# Fitting an antibody to a mixed surface on pyridoxamine 5'-phosphate oxidase

This site on pyridoxamine 5'-phosphate oxidase from Nocardioides posed a problem of mixed chemistry. Aliphatic side chains and prolines lay among aspartates and arginines, so an antibody Fv had to cover nonpolar surface without stranding charges away from water.

Target sequence: MSVVVDLADLPDRLAEYDRGYLLTSRDGLVKAVSVRAVPADGVLRVPTPGRGSVANVGAHPPVTLLFPPLANPGMTLLVDGTAVADGDDVVITPTGAVLHKPVS

Starting Fv: VH: QVQLVQSGAEVKKPGSSVKVSCKASGYTFNRHAIHWVRQAPGQGLEWMGIIYIRVDAAYYNQRFKGRVTITADESTSTAYMELSSLRSEDTAVYYCARGEWILYAIVYWGQGTLVTVSS VL: DIVMTQTPLSLSVTPGQPASISCRSSQSLLISKDFNRLHWYLQKPGQSPQLLIYKASNRASGVPDRFSGSGSGTDFTLKISRVEAEDVGVYYCMQSLQTPYTFGQGTKLEIK

A model of the two together, with the target as the first chain:
Amino acid sequence: MSVVVDLADLPDRLAEYDRGYLLTSRDGLVKAVSVRAVPADGVLRVPTPGRGSVANVGAHPPVTLLFPPLANPGMTLLVDGTAVADGDDVVITPTGAVLHKPVS
Amino acid sequence: QVQLVQSGAEVKKPGSSVKVSCKASGYTFNRHAIHWVRQAPGQGLEWMGIIYIRVDAAYYNQRFKGRVTITADESTSTAYMELSSLRSEDTAVYYCARGEWILYAIVYWGQGTLVTVSS
Amino acid sequence: DIVMTQTPLSLSVTPGQPASISCRSSQSLLISKDFNRLHWYLQKPGQSPQLLIYKASNRASGVPDRFSGSGSGTDFTLKISRVEAEDVGVYYCMQSLQTPYTFGQGTKLEIK
């Protein structure tokens, strides 16, 4: 089950989470790396996710951030967006977000 | 209401350092980045850098690399910008500023701090 | 670095007349359809800058509708349909696409 998150509320929602995963893709292959994401000025900045993730973003800008819940019970936060590289970082403009109930 | 209140004007000699403070109030301090922007007398705006407070990560305009350090103290809700090896061309008003999430842009500015570098 | 170039650098306008300021970026600021990371600021004499237009064409709260922004990609325009005395100051465009973020040189608007 999923609950839509209003993007205007995303910074407050994200503050309830810690590390997540940046999911990027290229040529049909998904790369997942552990990251932090920092909201500011309408975007989520992902510091230094690695060269593979940066290269994937350059080839295919759609990405997803996945944040598992810190505690039980809790919800997984999924954030979809369009990403650009900024040096060694990835900068994501969110396009949608949901809370997803993890399987027990 | 969001407020950014900066430390007072400073007069410095060439070769010294200056540290400008920016006290934030009216919001949760580590939920937003703080930018630093300067303006030399009669000149335009120049972005110096940004700090993402929650992760303690700062990014700098490469023009200032090696001379500028941006930090924050969460316990006092205060951001700092330190500029070292001062030159006369560093004479400027220094602003701290914060963005607004839903506007994608810097919205809130401190009152500015005049730093004068003269021999 | 993304270079932002404003024209003109100075503008003297009779009250009630229109004004137009151009801003060009050295690379596209467009992230997705209708989403440009380009903003306009006004700095009135003796004041801190204030946001006028965000994302190329959206007026910030409290900004009169005589201000409008347009353009996409690399070419952007700020227009004032009828200049008033309180519009005096320096106008800056700014890109927030990639660090270092950069401003145009500024356009000083004066009343004739």

All structures and binding outcomes here were computed predictions rather than measurements. HC and LC mark the antibody's heavy and light chains, each numbered sequentially.

## HC Arg54Gly and LC Thr99Glu

Combining HC Arg54Gly with LC Thr99Glu gave far lower predicted affinity than the start. HC Arg54 had lain against target Ala15 and hydrogen-bonded to its backbone, while LC Thr99 had bonded to target Asp86. No reliable pose emerged. Glutamate beside aspartate suggested repulsion, but either mutation could have been responsible.

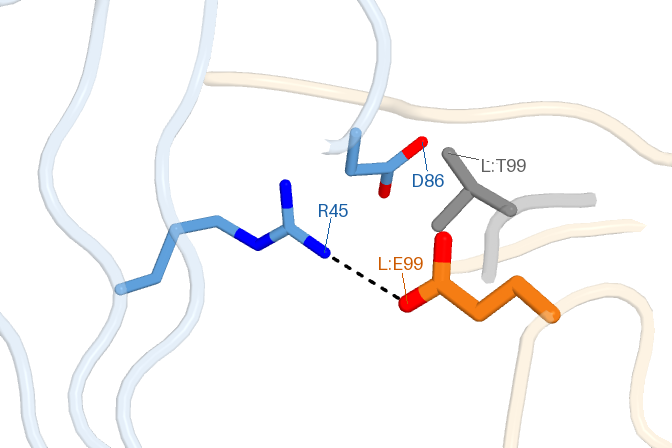
LC Thr99Glu near target Arg45 and Asp86, with the old side chain gray, the new one orange and target residues blue. These views use one predicted model apiece and draw its polar contacts as dashes; only those that persist from model to model count as bonds in the text.

## HC Trp101Ile

HC Trp101Ile made the modelled interaction much weaker. This CDR-H3 tryptophan had nestled between the target's helix and strands, touching Leu10, Pro11, Val43 and their neighbours and hydrogen-bonding to the Leu7 backbone. Isoleucine offers neither the indole's breadth nor its NH, which probably explained why the complex became uncertain.

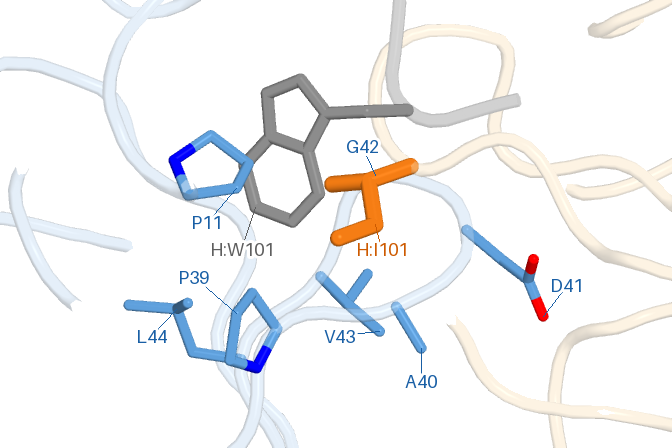
HC Trp101Ile laid onto the earlier pose, with target Pro11 and Pro39 through Leu44.

## LC Phe35Asn

With LC Phe35Asn, predicted affinity was far lower. The CDR-L1 ring had rested on target Thr93, and the variant could not be placed with confidence. In this background, a small polar amide seemed a poor substitute for that packing.

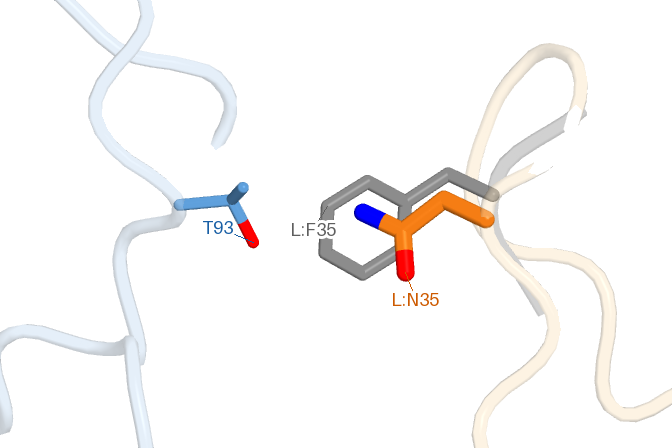
LC Phe35Asn beside target Thr93.

## HC Tyr104Gly

HC Tyr104Gly strengthened the modelled interaction and was carried forward. The CDR-H3 tyrosine had pressed against target Gly42, whereas glycine only grazed the Asp41–Gly42 loop. Since less contact did better, the ring may have been crowding that loop.

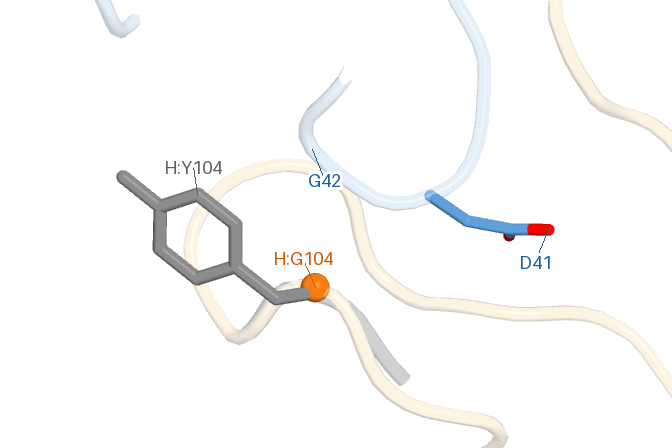
HC Tyr104Gly with target Asp41 and Gly42.

## LC Arg37Lys and LC Thr99Lys

LC Arg37Lys with LC Thr99Lys lowered predicted affinity relative to the best design so far. LC Lys37 preserved arginine's hydrogen bond to the target Asp41 backbone. LC Lys99, however, lost the bonds to target Asp86 and brought positive charge near target Arg45. That looked the likelier cost, and new contacts from HC Arg54 to target Tyr17 and LC Ile31 to target Val84 did not rescue the pair.

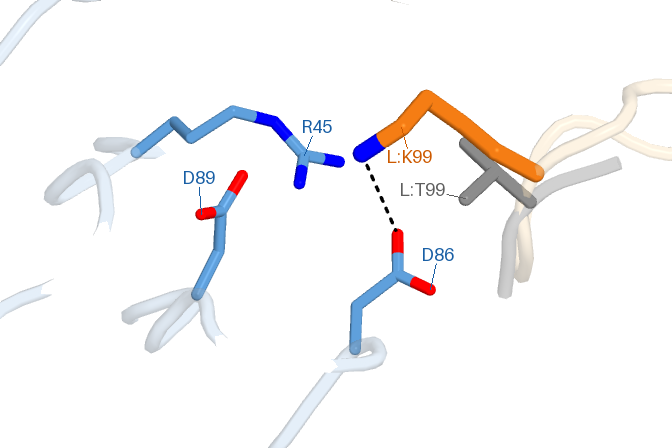
LC Thr99Lys among target Arg45, Asp86 and Asp89.

## HC Tyr52Pro

The modelled interaction got weaker with HC Tyr52Pro. The CDR-H2 tyrosine had covered target Val38, Ala40 and Arg45, hydrogen-bonding to the arginine, while proline reached only Val38. HC Ala33 picked up target Ala40, but HC Arg54 and HC Trp101 both lost packing, suggesting that the disturbance spread.

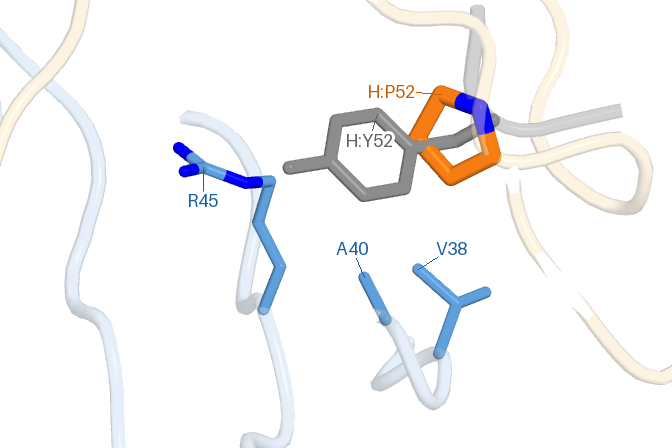
HC Tyr52Pro with target Val38, Ala40 and Arg45.

## HC Ala33Arg and HC Tyr52Ile

Together, HC Ala33Arg and HC Tyr52Ile sharply lowered predicted affinity, leaving no dependable pose. HC Ala33 had just brushed target Ala40 and Asp41, where arginine may have lacked room. Isoleucine also could not supply tyrosine's hydrogen bond to target Arg45. The effects could not be separated.

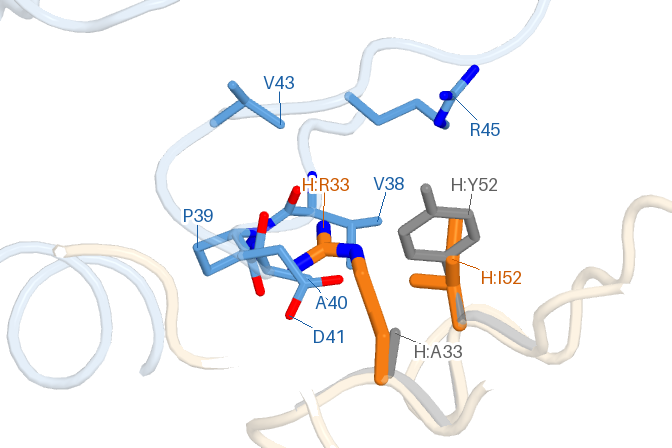
HC Tyr52Ile and HC Ala33Arg laid onto the earlier pose, near target Val38, Ala40, Asp41 and Arg45.

## HC Trp101Val and LC Tyr101Ala

A much weaker modelled interaction followed HC Trp101Val plus LC Tyr101Ala. The pair removed both the indole lying between the target's helix and strands and the CDR-L3 hydroxyl bonded to target Arg45. With these smaller side chains, the antibody's placement was uncertain.

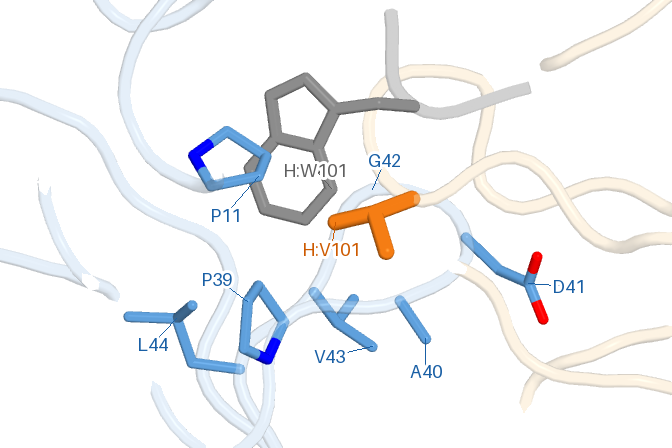
HC Trp101Val laid onto the earlier pose, with target Pro11 and Pro39 through Leu44.

## HC Arg54Leu and HC Trp101Met

Predicted affinity was far lower for HC Arg54Leu with HC Trp101Met, and the pose was unreliable. Neither new side chain could donate the hydrogen bonds formerly made to the target backbone at Ala15 and Leu7. Hydrophobic character alone apparently did not suffice for this pair.

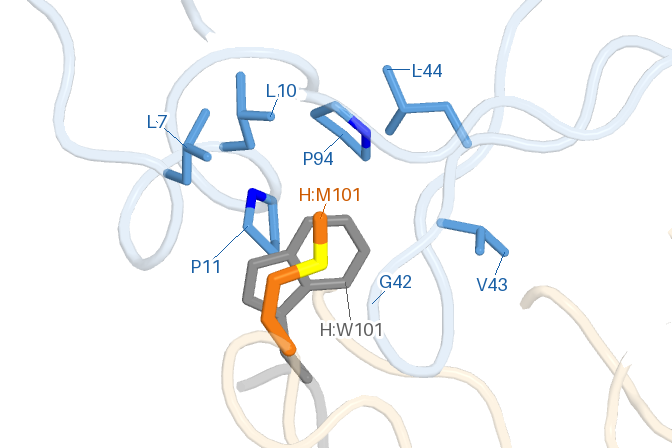
HC Trp101Met with target residues including Leu7, Leu10, Pro11 and Pro94.

## HC Trp101Gly

HC Trp101Gly greatly weakened the modelled interaction. No side chain remained to fill the space bounded by target Ala8, Pro11, Pro39 and Val43, and no convincing complex formed. Like the isoleucine design, this single mutation pointed to tryptophan as an anchor.

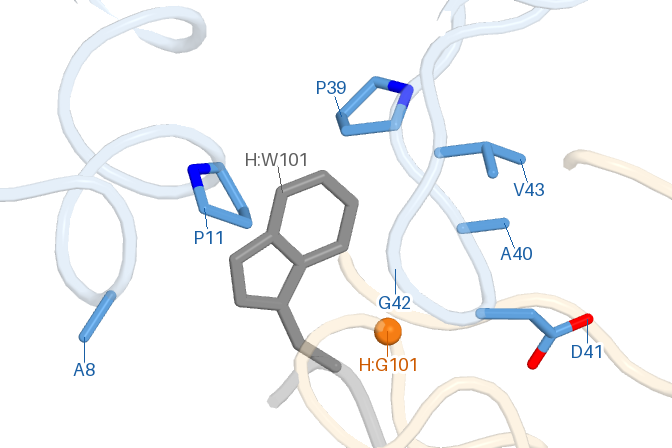
HC Trp101Gly with target Ala8, Pro11 and Pro39 through Val43.

## HC Gly104Phe

HC Gly104Phe gave lower predicted affinity. Phenylalanine restored the packing against target Gly42 that tyrosine had made. Both rings fared worse than glycine, implicating bulk more than the tyrosine hydroxyl.

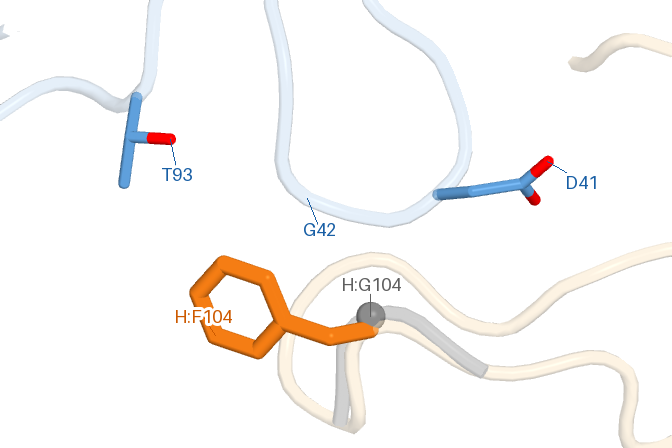
HC Gly104Phe near target Asp41, Gly42 and Thr93.

## HC Tyr59Trp

With HC Tyr59Trp, the modelled interaction got much weaker. The CDR-H2 tyrosine had lain against target Arg45 and Asp89, hydrogen-bonding to the latter. Tryptophan still touched Arg45 and bonded to Asp89, but traded packing on Asp89 for Pro47. So modest a change did not readily explain so large a loss.

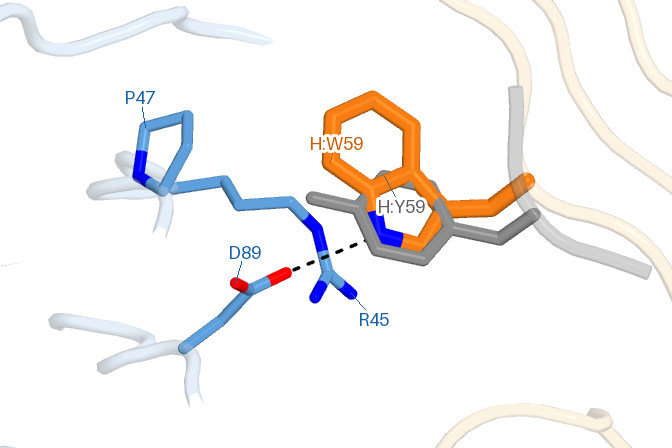
HC Tyr59Trp with target Arg45, Pro47 and Asp89.

## LC Thr99Pro

LC Thr99Pro lowered predicted affinity steeply. Threonine had bonded to target Asp86 through both backbone and side chain. Proline, lacking an NH and a hydroxyl, merely touched it. The light chain gained contacts elsewhere while the heavy chain lost some, but the unsatisfied carboxylate offered the simplest explanation.

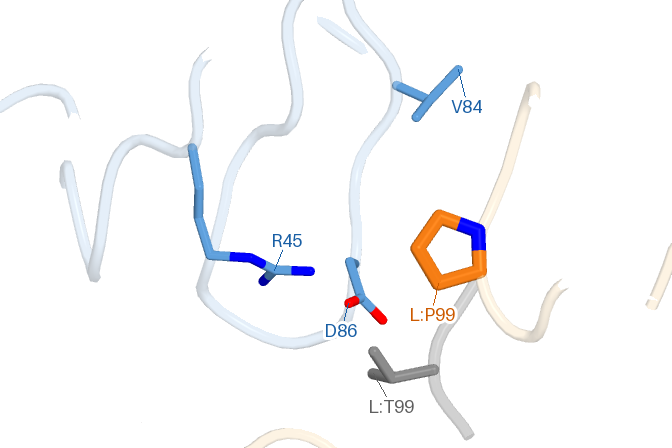
LC Thr99Pro near target Arg45, Val84 and Asp86.

## HC Ile102Tyr

The HC Ile102Tyr design had a far weaker modelled interaction. Both side chains touched Ala8 on the target helix, although HC Arg54 lost its packing against target Ala15. The larger ring may have shifted the fit, but the contacts left the size of the effect unexplained.

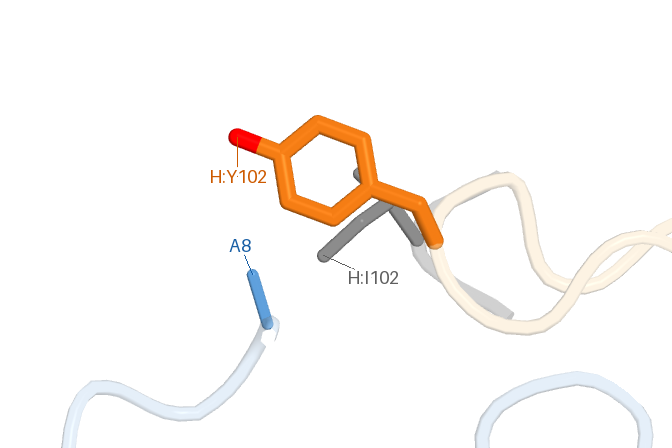
HC Ile102Tyr beside target Ala8.

## HC Ala57Leu and HC Glu100Thr

HC Ala57Leu with HC Glu100Thr raised predicted affinity, and both joined HC Gly104 in the best design so far. Leucine reached target Pro47, where alanine had made no steady contact. Threonine, like glutamate, only skimmed target Asp41, but it removed a nearby negative charge. Either could have helped, despite lost contacts from HC Arg31 to target Ala15 and between the HC Trp101 and target Gly42 backbones.

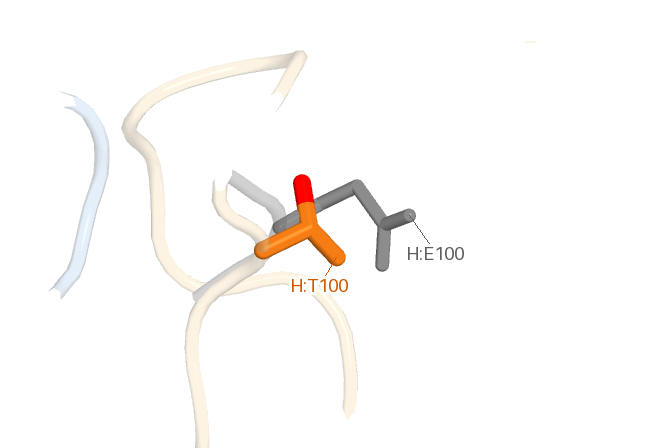
HC Glu100Thr, with no target residue close enough to be drawn.

## HC Gly104Asn and LC Arg37Tyr

Pairing HC Gly104Asn with LC Arg37Tyr left the modelled interaction much weaker, without a trustworthy pose. Both positions had faced the target's Asp41–Gly42 loop. Asparagine may have crowded it again, while tyrosine may have failed to replace arginine's bond to the Asp41 backbone.

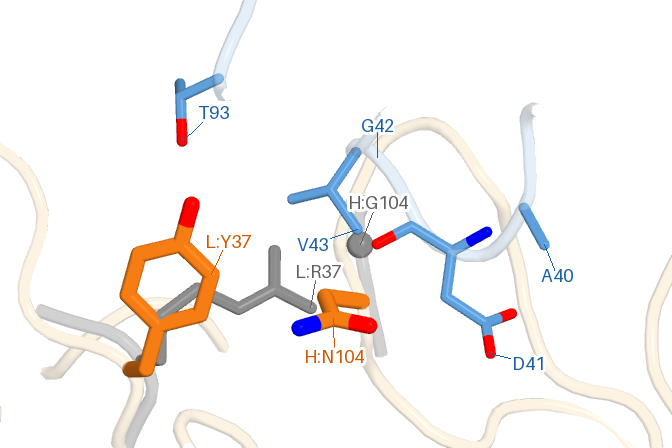
LC Arg37Tyr and HC Gly104Asn laid onto the earlier pose, near target Ala40 through Val43 and Thr93.

## HC Tyr52Asp

HC Tyr52Asp gave far lower predicted affinity. Although aspartate might in principle pair with target Arg45, no well-defined complex resulted. The short, charged side chain probably could not replace the ring's coverage of target Val38 and Ala40.

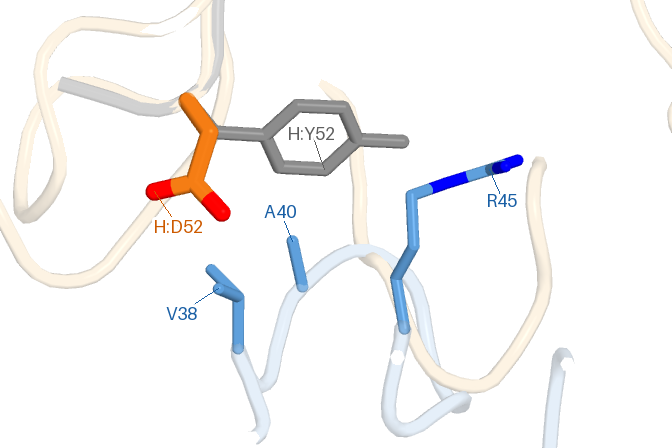
HC Tyr52Asp laid onto the earlier pose, with target Val38, Ala40 and Arg45.

## LC Phe35Asn and LC Tyr101Gln

With LC Phe35Asn and LC Tyr101Gln, the modelled interaction got stronger, and both were kept. Asparagine scarcely reached target Thr93, where phenylalanine had packed, and glutamine lost tyrosine's bond to target Arg45, so the contacts did not explain the gain. LC Phe35Asn alone had been very costly in the starting design, suggesting that its effect depended on its partner or on the intervening heavy-chain mutations.

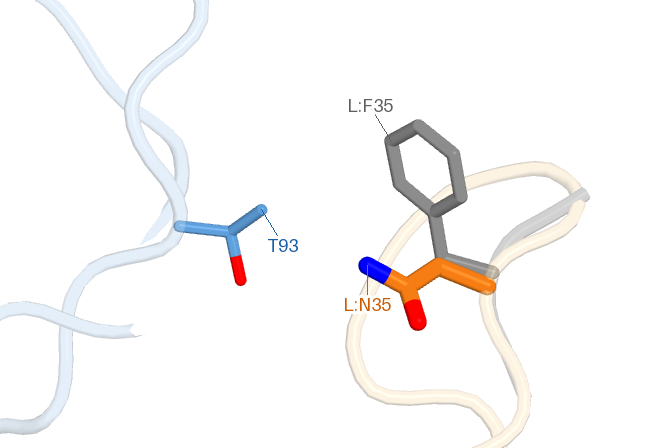
LC Phe35Asn with target Thr93.

## What the target favored

The best design overall carried HC Ala57Leu, HC Glu100Thr, HC Tyr104Gly, LC Phe35Asn and LC Tyr101Gln. Its predicted affinity was far higher than the start's, and its interface was confidently modelled.

Final Fv: VH: QVQLVQSGAEVKKPGSSVKVSCKASGYTFNRHAIHWVRQAPGQGLEWMGIIYIRVDLAYYNQRFKGRVTITADESTSTAYMELSSLRSEDTAVYYCARGTWILGAIVYWGQGTLVTVSS VL: DIVMTQTPLSLSVTPGQPASISCRSSQSLLISKDNNRLHWYLQKPGQSPQLLIYKASNRASGVPDRFSGSGSGTDFTLKISRVEAEDVGVYYCMQSLQTPQTFGQGTKLEIK

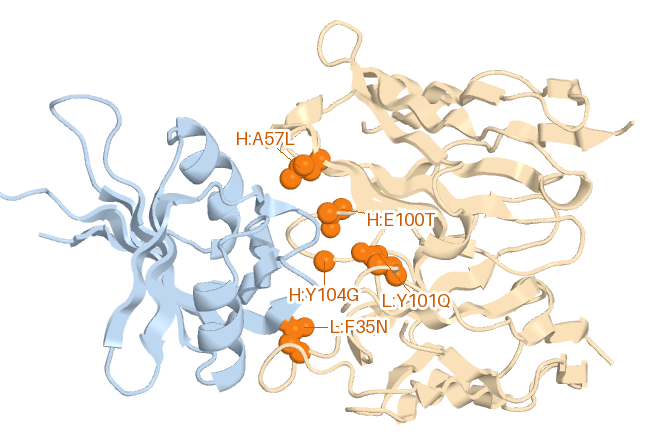
The whole final complex, with the target pale blue, the binder pale orange and side chains that differ from the start as orange spheres.

The predictions favored an interface built on HC Trp101, a broad ring with a hydrogen-bond donor between the target's helix and strands. Tyrosines at HC 52 and HC 59 combined packing with polar bonds around target Arg45 and Asp89, while LC Thr99 offered target Asp86 both backbone and hydroxyl. Isoleucine suited HC 102, and glycine at HC 104 apparently left the target loop room. HC Leu57 with HC Thr100, and LC Asn35 with LC Gln101, were supported only as pairs.

The predictions disfavored smaller replacements for HC Trp101 or HC Tyr52, tryptophan at HC 59, tyrosine at HC 102, rings at HC 104 and proline at LC 99. Charge of either sign at LC 99 also looked best avoided, though it was tested only alongside other mutations.